Interviewer: The target is a PadR family transcriptional regulator from Methylobacterium: MKGKLRPSLHYRLVLLTRERRFYAEGYRDILQLQKLGLVEPTGIASDNGSQEWQITDAGRIALQDHDKDGT
The starting minibinder is: SELMRLIYEIADLITAIRRLARKDPNNPEIKKKAKEEARIDEEIAKNMSDSPEFIKKLKELIEKLKKLYQEIKSILQ

Predicted complex (target, then binder):
Amino acid sequence: MKGKLRPSLHYRLVLLTRERRFYAEGYRDILQLQKLGLVEPTGIASDNGSQEWQITDAGRIALQDHDKDGT
Amino acid sequence: SELMRLIYEIADLITAIRRLARKDPNNPEIKKKAKEEARIDEEIAKNMSDSPEFIKKLKELIEKLKKLYQEIKSILQ
């Protein structure tokens, strides 16, 4: 069972457990989390091209696994 | 780990700051504080590591976030 995330990705995932957040288009950490299936867009976009993101169920499970390994 | 505990504390502080700021979102003093919070968030994400130097920096940033929270709370009164 591998639940380790790079620290920057872990931080972003923890933030998204608290509430949805807007990120600019092409933001590297969010795209990496999306590739892993841990976050997804909500479908809401702002006028400046950023979009809102939320954590997925897989993201919540991955965070739980990461927290167990870090303990 | 100490880094994990600090990450969760920061996430809670940032969320609390943002929720407070939304109570008066067009107030220019609150907008300034929200921009400072966003800048601190970017600094944390950009430099995130488990090095002792960054953990010390995180503790300093936590104190700045606590101050921002109290300043917004004071403005809202």

Designer: Every structure and binding outcome here comes from prediction rather than measurement.

Interviewer: Would one expect A11Y to bind less well than the starting design?

Designer: Yes, it is predicted to bind far less well. The binder's Ala11, in helix 1, rests against target Leu15. With tyrosine there, no reliable bound arrangement emerges, probably because the ring cannot fit where a methyl group does.

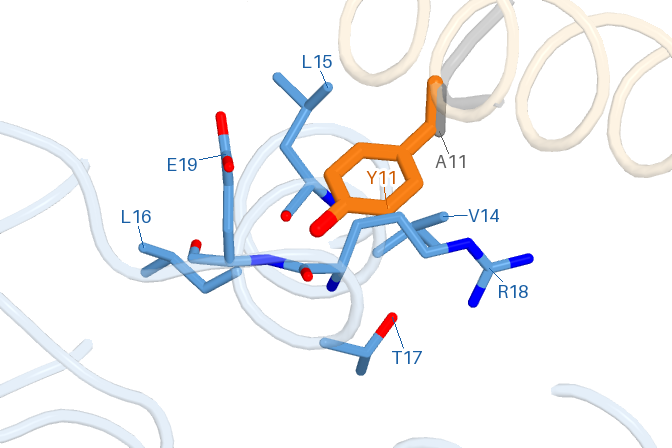
A11Y overlaid on the earlier pose near target Val14, Leu15 and Arg18, with the old side chain gray, the new one orange and target residues blue. Here and below, any dashes link polar atoms that lie close in one sampled model; the text follows the consensus of the predictions, so the two can differ.

Interviewer: Does R18E improve predicted binding, or is it a liability?

Designer: It improves predicted binding. The binder's Arg18, in helix 1, sits near target Arg21, and glutamate turns that likely repulsion into a salt bridge. The gain apparently outweighs having target Glu19 as a like-charged neighbour. Meanwhile, binder Arg19 gains packing against that Glu19, and binder Asp41 loses its bridge to Arg21. This becomes the parent, the design that further replacements build on.

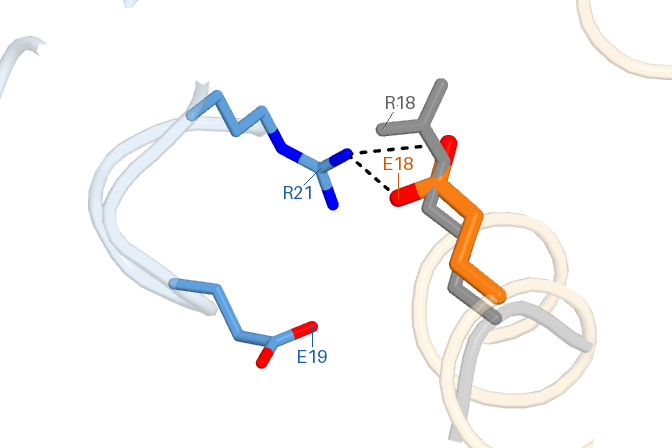
R18E beside target Glu19 and Arg21.

Interviewer: Is binding preserved with R19Y, R22K and D41Y together?

Designer: No, it's predicted to fall sharply. Binder Tyr19 loses arginine's salt bridge to target Glu19, though Lys22 keeps its own. In helix 2, Tyr41 gives up aspartate's bridge to target Arg12, instead touching Leu15 and hydrogen bonding to Tyr23. The lost charge pairs may be responsible, but no single replacement can be blamed.

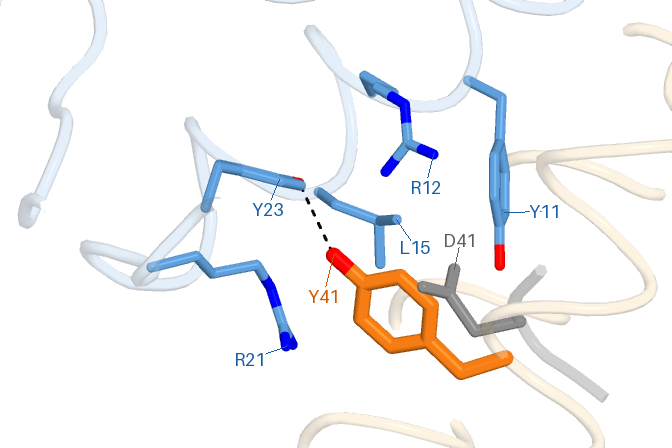
D41Y among target Tyr11, Arg12, Leu15, Arg21 and Tyr23.

Interviewer: Is I10V predicted to bind more or less avidly than the parent?

Designer: About equally, by prediction. Both side chains pack from helix 1 against target Tyr11, so the extra carbon seems dispensable. The parent keeps isoleucine.

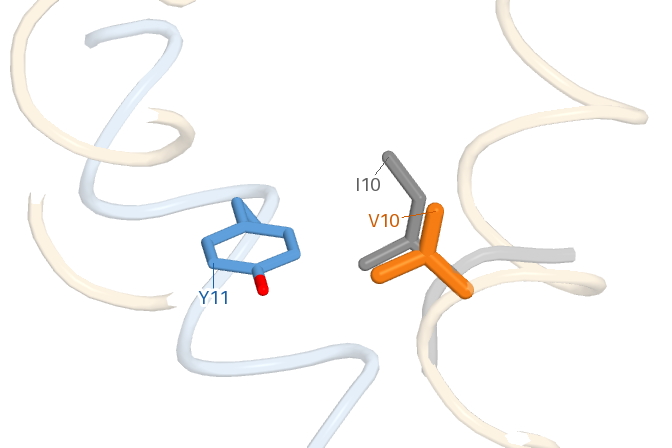
I10V next to target Tyr11.

Interviewer: Say we engineer in M4Y. Gain, loss or no real change?

Designer: No real change is expected. Binder Met4, early in helix 1, lies against target His10, His66 and Asp67. Tyrosine keeps only the histidines, and binder Tyr8 stops packing on target Arg18. The ring fits but isn't adopted.

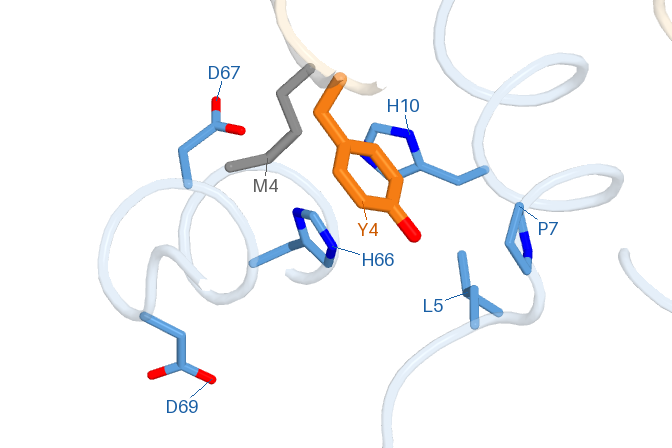
M4Y near target His10, His66 and Asp67.

Interviewer: Is the prediction tighter or looser after E42D?

Designer: Neither, in the model. Binder Glu42, in helix 2, only grazes target Arg12 and Tyr27, so little seems lost when the shorter aspartate makes no lasting contact. The parent stands.

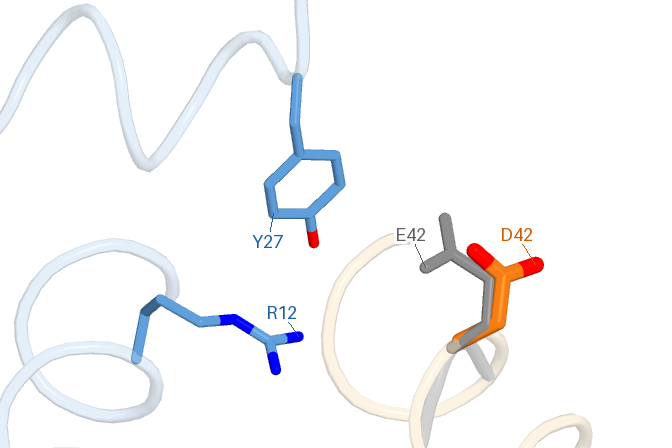
E42D with target Arg12 and Tyr27.

Interviewer: Is the variant with M4F, Y8F and R19K predicted to bind less well than the parent?

Designer: No, comparable binding is expected. Binder Phe4 keeps methionine's partners and adds target Gly70. Phe8, lacking a hydroxyl, loses the hydrogen bond to target Asp67 and packs only on Val14. Lys19 merely brushes target Glu19, where arginine forms a salt bridge. Gains may offset losses, and none of these replacements is kept.

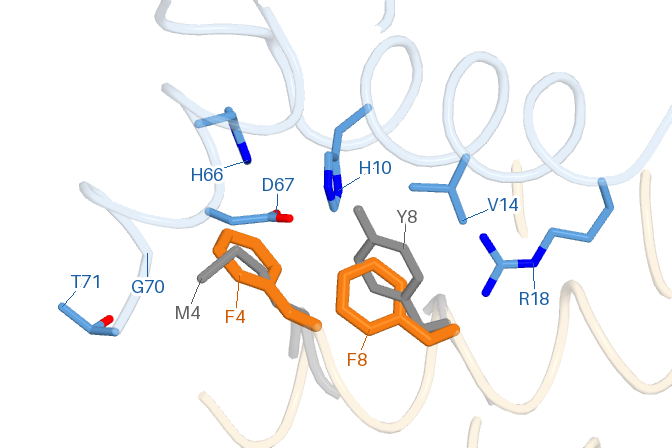
M4F and Y8F near target His10, Val14, Arg18, His66, Asp67 and Gly70.

Interviewer: Is M4I a help or a liability?

Designer: A help, according to the prediction. Isoleucine packs against target Asp67 and Gly70, giving up methionine's contacts with His10 and His66. A less flexible aliphatic side chain may settle here more readily, but the contacts alone don't explain the gain. This is the new parent.

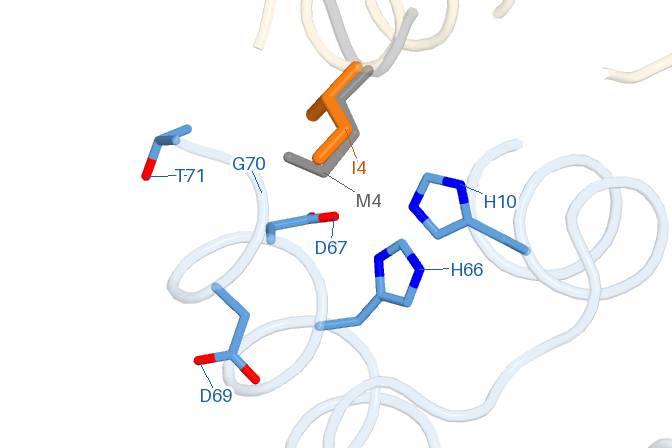
M4I near target His10, His66, Asp67 and Gly70.

Interviewer: Does binding survive D24A?

Designer: Yes, it's predicted to be essentially preserved. This position lies in a binder loop, and neither residue holds a contact with the target. Aspartate stays.

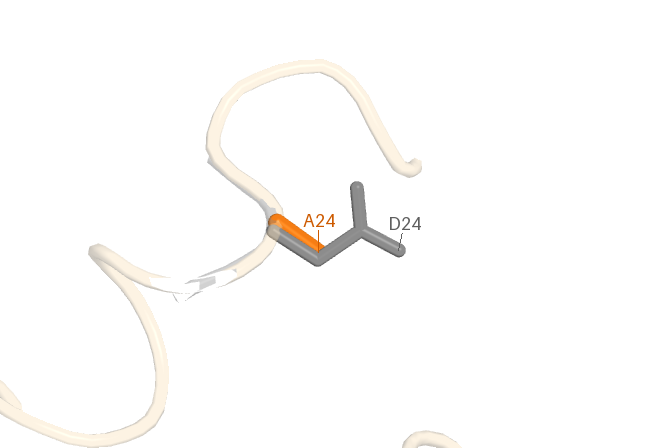
D24A, with no target residue close enough to draw.

Interviewer: On this parent, is I10V expected to bind more or less avidly?

Designer: Equally avidly, the model suggests. Valine again preserves the packing on target Tyr11, so either branched hydrophobic residue seems to serve. The parent is unchanged.

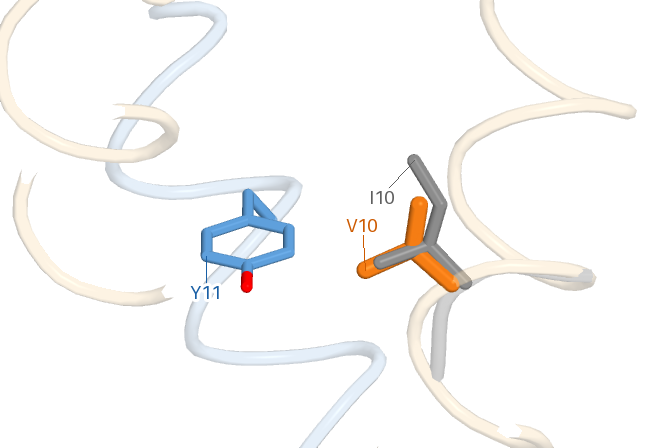
I10V against target Tyr11.

Interviewer: Say we introduce A11S, E18D and E42D. Gain, loss or no change?

Designer: No real change is predicted. Binder Ser11 is small enough to sit against target Leu15 as alanine does, and Asp18 retains the bridge to target Arg21, which also gains a hydrogen bond from binder Thr15. In this parent, Glu42 forms a salt bridge with target Arg12 and a hydrogen bond with Tyr27, and aspartate loses both. The set isn't carried forward.

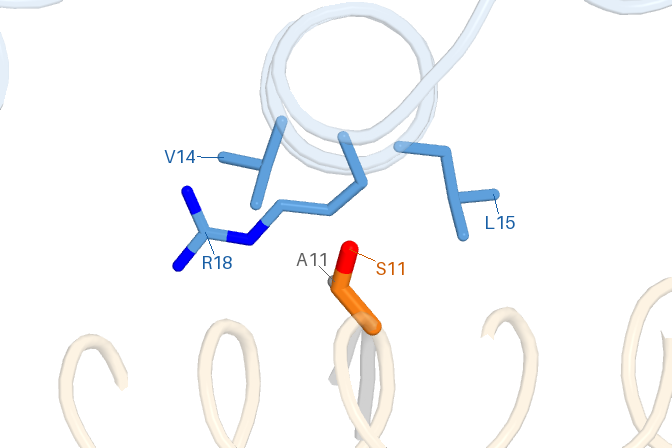
A11S near target Val14, Leu15 and Arg18.

Interviewer: Is modelled binding tighter or looser with I4L?

Designer: Neither is expected. Leucine keeps the contact with target Asp67 but loses Gly70, so the exact branching seems to matter little. Isoleucine remains.

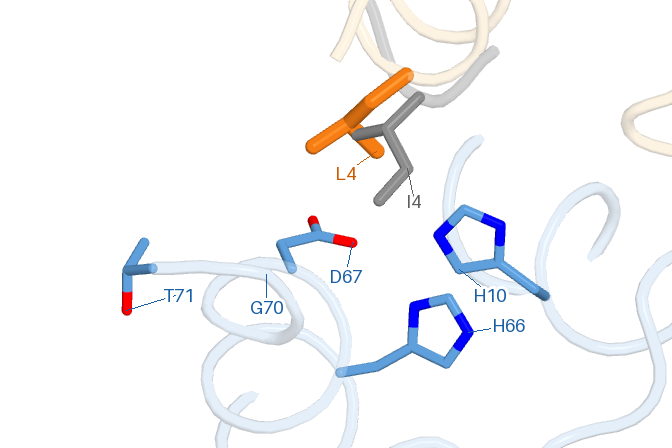
I4L near target His66, Asp67 and Gly70.

Interviewer: Should we expect Y8F, D12E and I14D to bind less well than the parent?

Designer: Yes, that variant is predicted to bind much less well. All three replacements are in helix 1. Phe8 loses the hydrogen bond to target Asp67 and the packing on Arg18, while Glu12 keeps aspartate's bridge to that arginine. Asp14 trades isoleucine's packing on target Leu15 for a bridge to Arg21. Binder Ile4 and Glu42 lose contacts too. Since Y8F is tolerated in an earlier combination, I suspect the charge placed beside a hydrophobic patch at position 14, but this round doesn't isolate it.

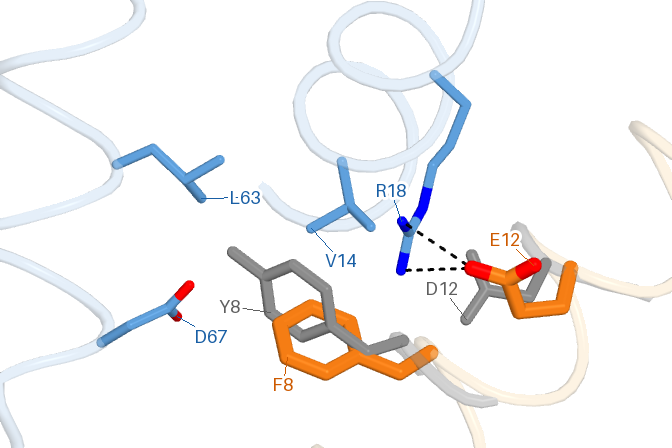
Y8F and D12E with target Val14, Arg18, Leu63 and Asp67.

Interviewer: Does E18Q improve predicted binding or harm it?

Designer: Neither; it's modelled as neutral. Glutamine swaps the salt bridge to target Arg21 for a hydrogen bond and removes the like-charge pairing with target Glu19. Binder Thr15 also bonds to Arg21. The earlier gain may therefore owe more to removing arginine than to adding a negative charge. Glutamate stays.

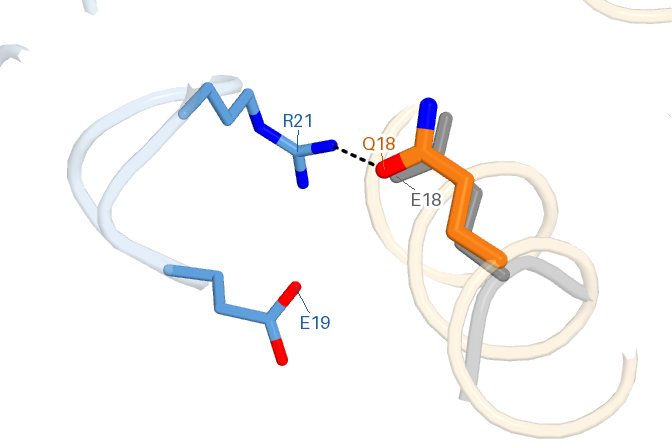
E18Q beside target Glu19 and Arg21.

Interviewer: Is binding preserved with S1E?

Designer: No, predicted binding is reduced. Either residue at the binder's N-terminus only skims target Gly70, and binder Glu42 loses its hydrogen bond to target Tyr27. These contacts don't clearly account for the drop. Serine is retained.

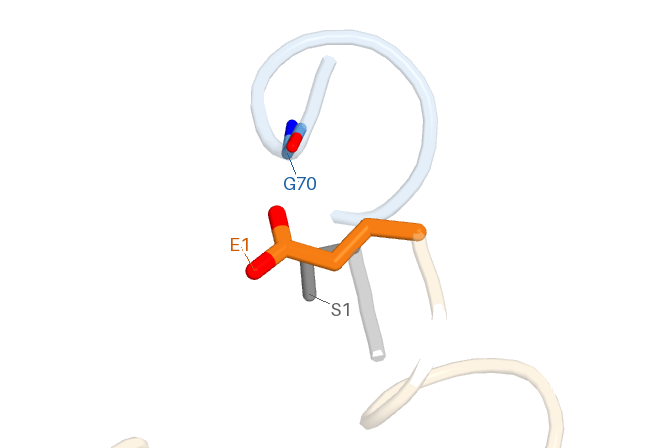
S1E near target Gly70.

Interviewer: With I7V, A16G and A45G, is computed binding more or less avid?

Designer: More avid, by prediction. In helix 1, Val7 keeps isoleucine's contacts with target His10 and Val14 and adds Tyr11, while position 16 stays out of contact. In helix 2, Ala45 packs on target Tyr11, whereas glycine only lightly touches it and Ser8, Arg12 and Asp29. Binder Asp41 gains a backbone hydrogen bond with target Arg12 and regains its bridge to Arg21. Binder Ile4 picks up target His66, although Glu42 loses its bridge to Arg12. Smaller residues may let the helices seat closer, but the credit belongs to the set, which is carried forward.

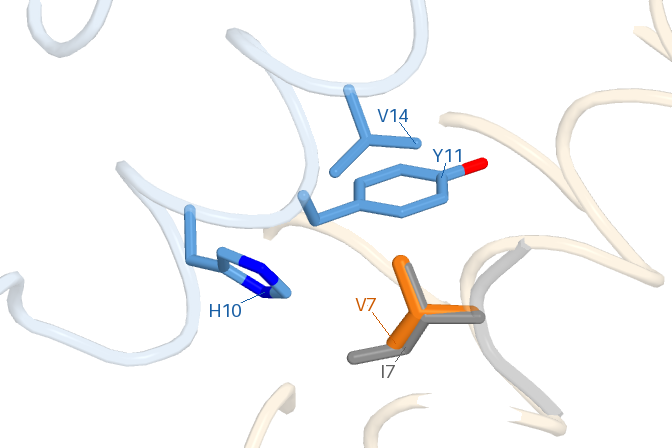
I7V among target His10, Tyr11 and Val14.

Interviewer: Which design comes out best overall?

Designer: That one, combining M4I, I7V, A16G, R18E and A45G. It has a confidently modelled interface and is predicted to bind far better than the starting design: SELIRLVYEIADLITGIERLARKDPNNPEIKKKAKEEARIDEEIGKNMSDSPEFIKKLKELIEKLKKLYQEIKSILQ

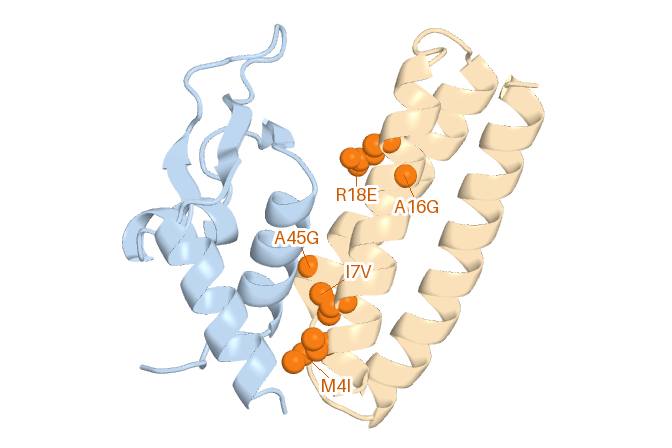
The final complex, with the target pale blue, the binder pale orange and side chains that differ from the start as orange spheres.

Interviewer: What does this target want from a binder?

Designer: The predictions favor hydrophobic cover for the target helix bearing Tyr11, Val14 and Leu15. Binder Val7, Ile10, Ile44 and Met48 surround that tyrosine, while Ala11 and Ile14 meet the leucine. Position 11 favors a small residue, and position 4 does best with isoleucine or leucine. Binder Tyr8 spans target Val14, Arg18 and Asp67, though its hydroxyl may be dispensable.

Around that core, they favor complementary charges: binder Asp12 against target Arg18, Asp41 against target Arg12 and Arg21, and Arg19 and Arg22 against target Glu19. Binder position 18 suits an acidic residue or glutamine facing target Arg21.

They disfavor a bulky ring at binder position 11, arginine at 18 and glutamate at 1. On the less certain evidence of combined replacements, they also argue against a charge at 14 and against trading the charged residues at 19 and 41 for tyrosines.